The starting design is a 75-residue minibinder that rests mainly on its second and third helices against its target, a Nudix hydrolase domain-containing protein from Chloroflexota. All structures here are models, and every statement about binding is a prediction drawn from them rather than a measurement.

Target sequence: MPQRDIRYQAAIVRDHHVLLVKVYDRTNGHQFWIFPGGGREPDEDAEACVRREVHEETSLTVIVERLLWVTPDIPEGGYTWLHTYLCRVVTGEARPGSDPDDAHDELATIRDVAWFDLRDPAQWNPELAAAKATPPLLHQLRSLLGYAS

Starting binder sequence: PKSKAQLDAERRLHEILKKNPDNPNLQMFANMQLQFLEGLKYLEDEEIKEWLVEKVRETVSLIEKGEFDVDEPLR

Binder helix 2 spans a target strand, from Trp69 to Pro72, and the target helix bearing Pro136, Leu137 and His139. Binder helix 3 lies along the target's Pro72, Ile74, Pro75 and Trp81. Between these two binder helices, Asp45 forms a salt bridge with target Lys132, while the binder's tail reaches target Val70, Trp81 and His83. Each mutant carries one substitution in the binder and is compared with the reference, the best design up to that point.

The first mutant is p.Gly39Asn, in helix 2, where glycine only grazes target Pro136. With asparagine in place, the target is predicted to be engaged better than by the starting design. Asn39 reaches target Pro136, His139 and Gln140, and binder Phe36 also comes against Pro136. A small, neutral side chain probably fills space that glycine leaves empty. This mutant becomes the reference.

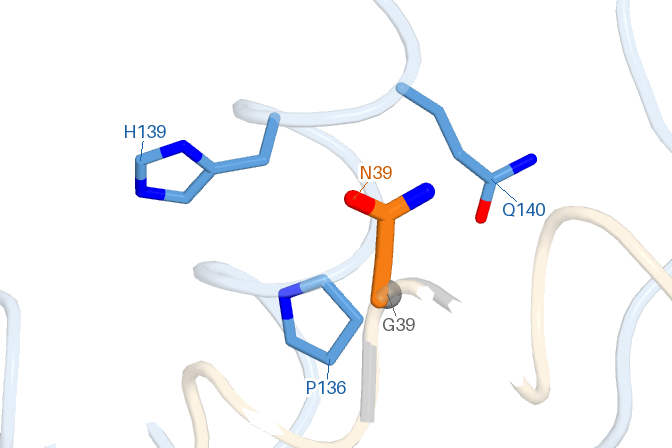
The p.Gly39Asn substitution beside target Pro136, His139 and Gln140, with the old side chain in gray, the new one in orange and target residues in blue. Only one of the repeated predictions is pictured each time, with dashes for its possible hydrogen bonds; the description keeps to bonds found in a majority of the models.

In helix 3, p.Ile48Asp replaces a hydrophobic residue that touches target Ile74, Pro75 and Lys132. The binder is likely on par with the reference in modelled affinity, so isoleucine stays. Aspartate keeps only the Ile74 contact, but binder Glu44 now meets target Ala129 and binder Leu52 meets target Asp73. These gains may offset the losses.

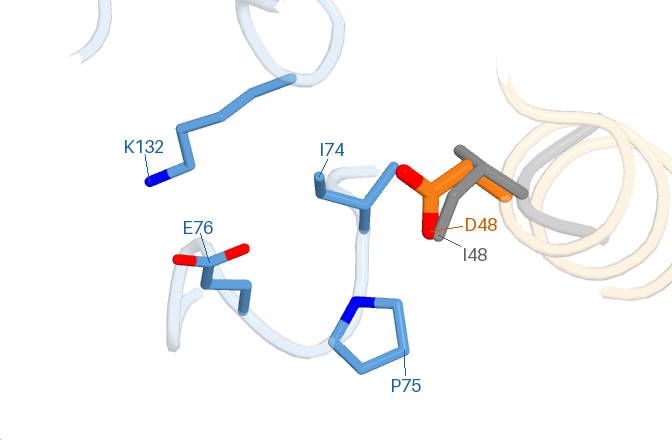
Position 48 in p.Ile48Asp, with target Ile74, Pro75, Glu76 and Lys132.

Tyr42, in helix 2, rests against target His139. If p.Tyr42Trp is introduced, no real change in binding is expected, and the reference stands. Tryptophan meets the same histidine, while binder Phe36 loses touch with target Pro136. The larger ring finds no new partner, which suggests that either aromatic residue serves.

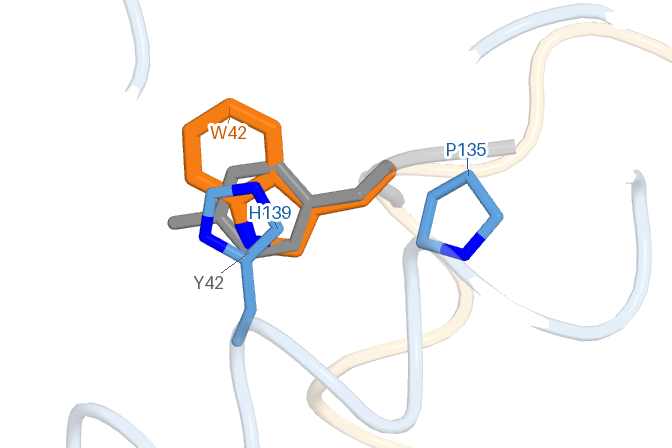
The p.Tyr42Trp substitution near target Pro135 and His139.

The p.Lys55Trp substitution alters a helix 3 lysine that leans on target Pro72. The prediction marks this mutant as probably far looser than the reference, and it is discarded. Tryptophan keeps Pro72 and adds target Thr80 and Trp81, so the contacts do not explain the decline. A rigid ring may fit less easily than a flexible, charged chain.

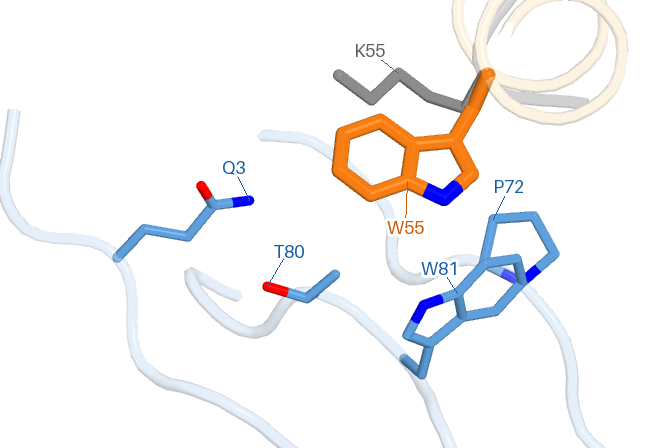
Target Gln3, Pro72, Thr80 and Trp81 around the p.Lys55Trp substitution.

One turn earlier, p.Leu52Ala shortens a side chain seated against target Pro72 and Ile74. For this mutant, the predicted affinity declines sharply, and leucine is retained. Alanine only brushes Pro72 and no longer reaches Ile74. The backbones of binder Met32 and Phe36 gain hydrogen bonds to target Gln140, but these apparently cannot make up for the missing hydrophobic bulk.

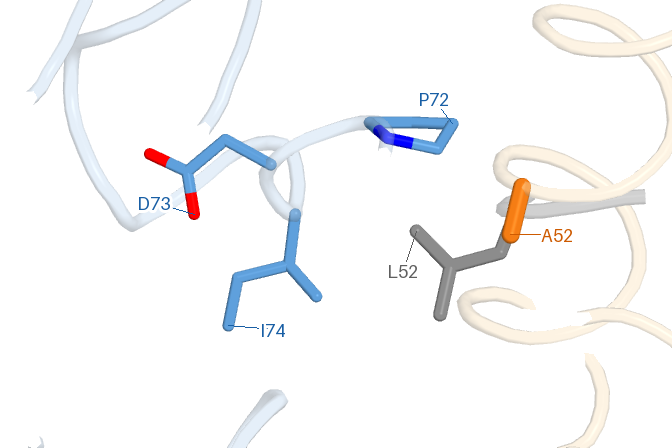
The p.Leu52Ala substitution facing target Pro72, Asp73 and Ile74.

The neighbouring Trp51 touches target Pro75, and p.Trp51Tyr gives it a smaller ring. Assessed in the model, this binder outperforms the reference. Tyrosine contacts both Ile74 and Pro75, perhaps because it fits this nonpolar ridge more closely. Elsewhere, the backbones of binder Met32 and Phe36 bond to target Gln140 and binder Pro73 lies against target His83, while binder Phe29 leaves Trp81 and Asn39 leaves Gln140. The gain may therefore be partly a matter of overall seating. The new reference carries both Asn39 and Tyr51.

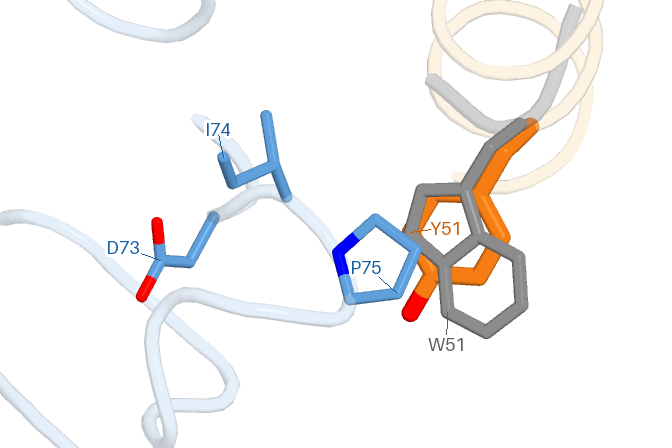
Position 51 in p.Trp51Tyr, with target Asp73, Ile74 and Pro75.

The p.Gln33Lys substitution changes a helix 2 residue that hydrogen-bonds to the backbone of target Val70. With lysine in place, predicted engagement is far worse than that of the reference, so glutamine remains. Lysine still makes the bond, but binder Thr59 and Phe68 both part from target Trp81. A positive charge may be poorly tolerated in such nonpolar surroundings.

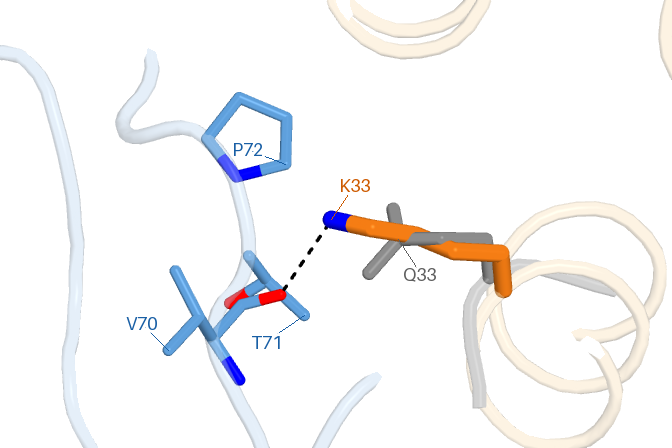
The p.Gln33Lys substitution alongside target Val70, Thr71 and Pro72.

Asn39, now touching target Pro136 and His139, is exchanged in p.Asn39Glu. The modelled binder is likely much looser than the reference and is not kept. Glutamate holds both contacts, adds Gln140 and hydrogen-bonds to target Ser143. However, binder Phe36 loses its bond to Gln140, and the tail loses contacts with target His83 and Leu67. The longer, charged side chain may win its local interactions at the expense of the wider fit.

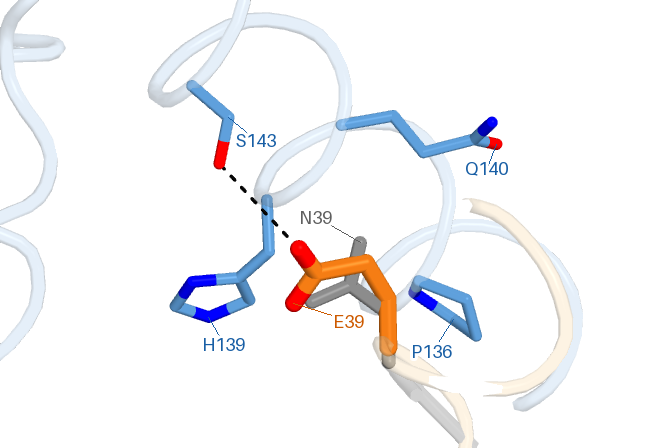
Target Pro136, His139, Gln140 and Ser143 around the p.Asn39Glu substitution.

Leu40, also in helix 2, sits against target Pro136. If p.Leu40Ala is introduced, binding is expected to be impaired, and the reference is unchanged. Alanine makes no lasting contact with the target, and both backbone bonds to Gln140 disappear. A larger hydrophobic residue probably helps to hold the helix in position.

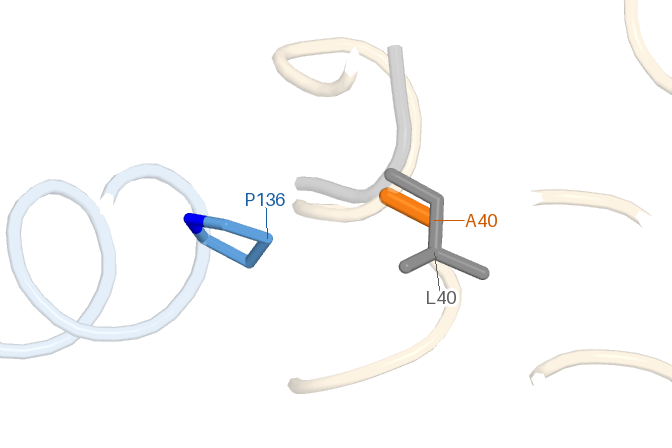
The p.Leu40Ala substitution opposite target Pro136.

The p.Leu52Pro substitution returns to the leucine that covers target Pro72 and Ile74. The prediction is that this mutant probably binds more loosely than the reference, so it is set aside. Proline keeps Pro72 but, like alanine, misses Ile74. Binder Phe36 also leaves target Leu137, and the bonds to Gln140 are lost. Both replacements suggest that leucine's reach matters, and proline may additionally strain the helix.

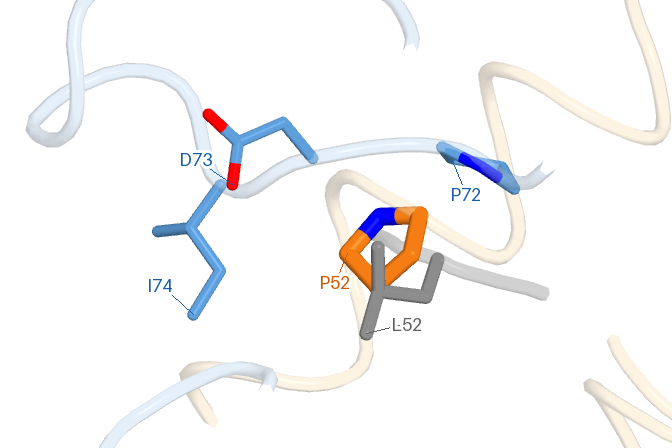
Position 52 in p.Leu52Pro, with target Pro72, Asp73 and Ile74.

In p.Leu40Ile, the leucine against target Pro136 gives way to its isomer. For this mutant, computed affinity holds steady, and leucine stays. Isoleucine only skims Pro136, while binder Leu43 gains target Pro135. The Asp45 salt bridge and the contact of Ile48 with target Pro75 lapse without evident net cost. Taken with the alanine result, this suggests that hydrophobic volume counts for more than exact shape at position 40.

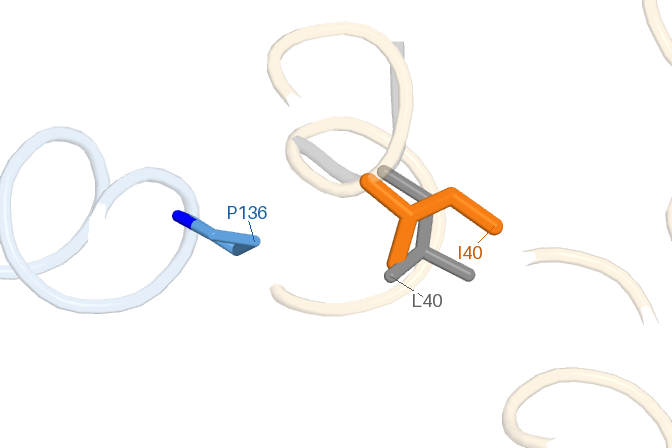
The p.Leu40Ile substitution beside target Pro136.

Leu43, in the loop after helix 2, touches target Lys132 and Pro136, and p.Leu43Trp enlarges it. On modelled binding, this mutant underperforms the reference and is dropped. Tryptophan keeps Pro136 and trades Lys132 for target Ile74, Ala133 and Leu137. Binder Phe36 meanwhile loses Leu137, and Met32 and Gln35 lose their interactions with Gln140. The ring may be displacing helix 2 as it makes room for itself.

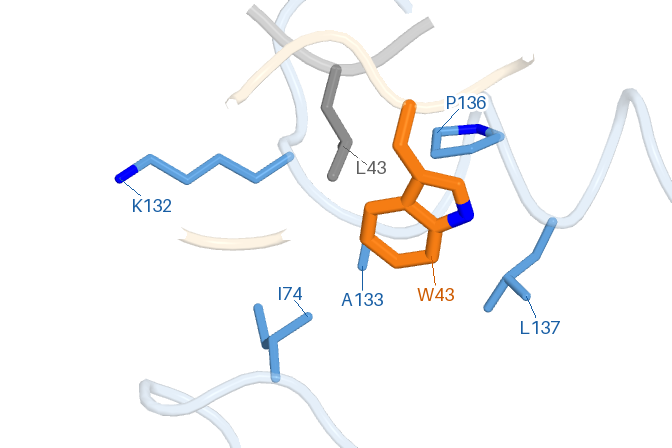
Target Ile74, Lys132, Ala133, Pro136 and Leu137 around the p.Leu43Trp substitution.

The p.Leu43Gln substitution places a polar residue where that same leucine meets Lys132 and Pro136. With glutamine in place, the target is predicted to be engaged less well, and the reference is retained. Glutamine hydrogen-bonds to the backbone of Lys132 but gives up Pro136, as does binder Leu40, and both backbone bonds to Gln140 vanish. The new bond seems a poor exchange for leucine's nonpolar fit.

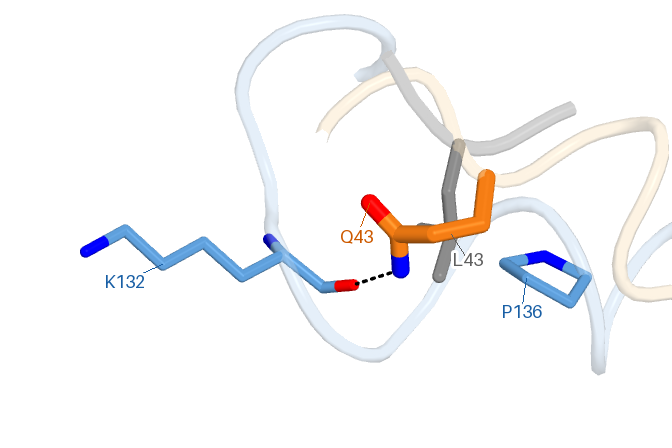
The p.Leu43Gln substitution with target Lys132 and Pro136.

In the binder's tail, p.Leu74Ile alters a residue that contacts target Leu67. Predicted binding is likely looser than that of the reference, so the substitution is not adopted. Isoleucine finds no stable partner, binder Pro73 leaves target His83, and Phe36 loses its bond to Gln140. Branching closer to the backbone may prevent the tail from settling in the same place.

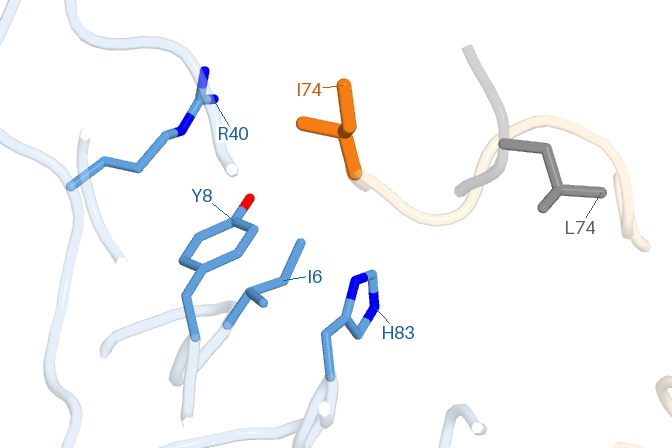
The p.Leu74Ile substitution near target Ile6, Tyr8, Arg40 and His83, with the old binder superimposed on the new pose.

The adjacent binder residue, Pro73, lies against target Val70 and His83. If p.Pro73Phe is introduced, the predicted effect on binding is an impairment, and proline is kept. Phenylalanine retains both partners and adds Trp81, but distant contacts fail, including binder Leu40 with target Pro136 and binder Ile48 with target Pro75. Proline's compact, rigid ring may set the tail in a position that suits the rest of the interface.

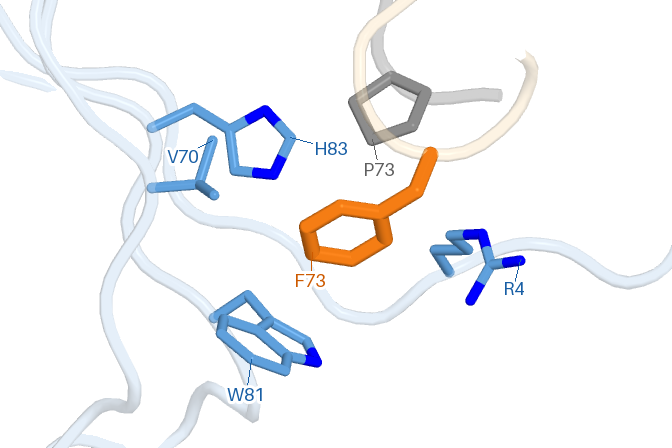
The p.Pro73Phe substitution near target Arg4, Val70, Trp81 and His83, with the old binder overlaid on the new pose.

The p.Phe36Met substitution changes a helix 2 residue that touches target Thr71, Pro72, Pro136 and Leu137 and bonds through its backbone to Gln140. The model marks this mutant as probably far looser than the reference, which stands. Methionine keeps only Thr71 and Pro72, and binder Leu40 and Val56 lose their contacts with the target's Pro136 and Pro72, respectively. The broad aromatic ring appears to bridge the target's strand and helix in a way that a slender chain cannot.

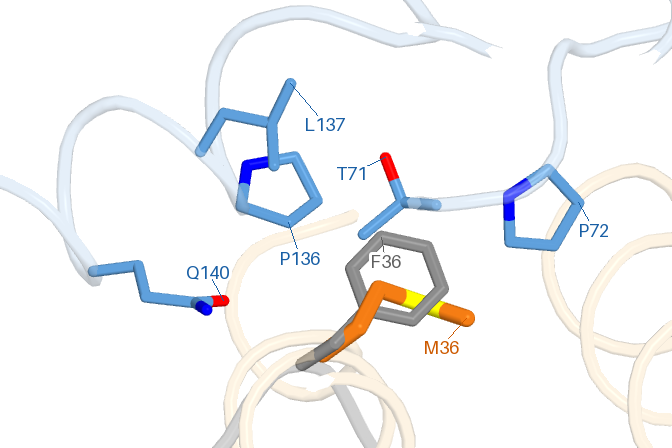
Position 36 in p.Phe36Met, with target Thr71, Pro72, Pro136, Leu137 and Gln140.

Gln35, in the same helix, lies against target Gln140 and becomes arginine in p.Gln35Arg. For this mutant, predicted affinity declines, so glutamine remains. Arginine keeps the contact, but the backbone bond from binder Met32 to Gln140 is lost. The longer, charged side chain may disturb that glutamine while gaining no salt bridge.

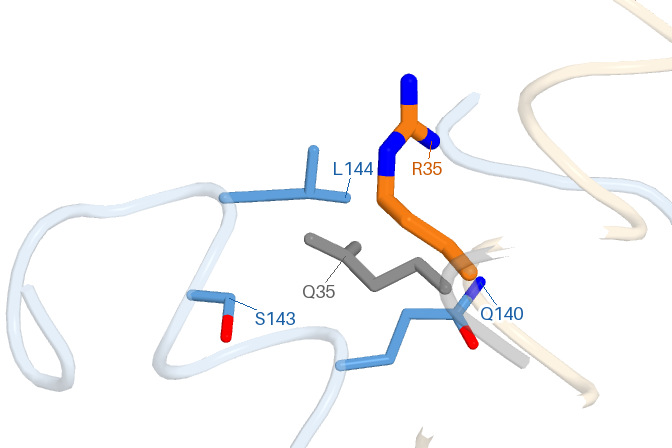
The p.Gln35Arg substitution beside target Gln140, Ser143 and Leu144.

In p.Leu43Met, an unbranched hydrophobic residue replaces the loop leucine that touches target Lys132 and Pro136. Assessed by computation, the binder underperforms the reference and is not retained. Methionine keeps both partners, and binder Asn39 and Ile48 gain target Gln140 and Lys132, respectively, so the contacts offer no explanation. Since tryptophan and glutamine also fall short, leucine's particular shape may be what this site favors.

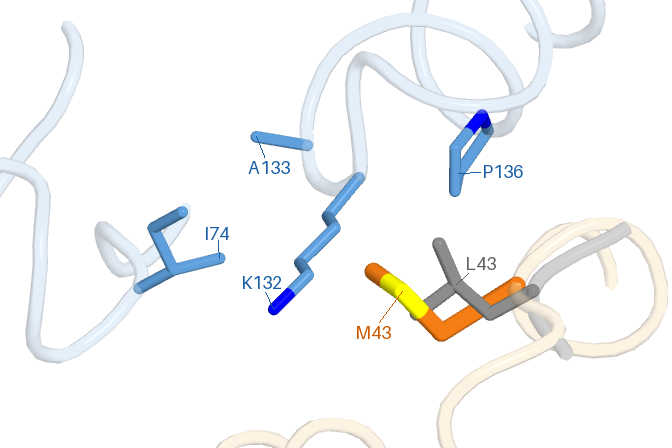
Target Ile74, Lys132, Ala133 and Pro136 around the p.Leu43Met substitution.

The best design overall combines p.Gly39Asn and p.Trp51Tyr. It is predicted to bind far better than the starting design, and its interface is modelled with confidence.

Final binder sequence: PKSKAQLDAERRLHEILKKNPDNPNLQMFANMQLQFLENLKYLEDEEIKEYLVEKVRETVSLIEKGEFDVDEPLR

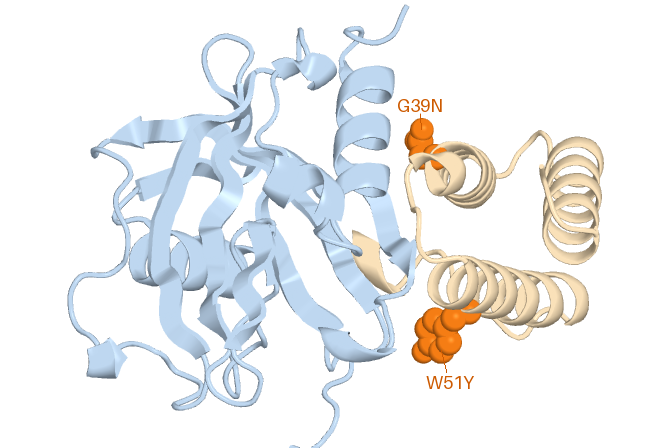
The final complex, with the target in pale blue, the binder in pale orange and the side chains changed from the start as orange spheres.

Against this target, the predictions favor a closely fitted, largely nonpolar interface. It is carried by an aromatic Phe36 spanning the target's strand and helix, by Leu52 over target Pro72 and Ile74, and by Leu43 with leucine or isoleucine at position 40 near target Pro136. Tyrosine is preferred to tryptophan at position 51, against target Ile74 and Pro75. Neutral amides suit binder positions 33, 35 and 39, the flexible lysine suits position 55, and the tail does best with Pro73 and Leu74. Positions 42 and 48 appear more tolerant, each accepting the one replacement tried.

The predictions disfavor shrinking the hydrophobic anchors, adding charge at positions 33, 35 or 39, and placing large rings at 43, 55 or 73. Extra contacts at a substituted residue often come with losses elsewhere, so a side chain is best judged by how the whole binder sits once it is in place.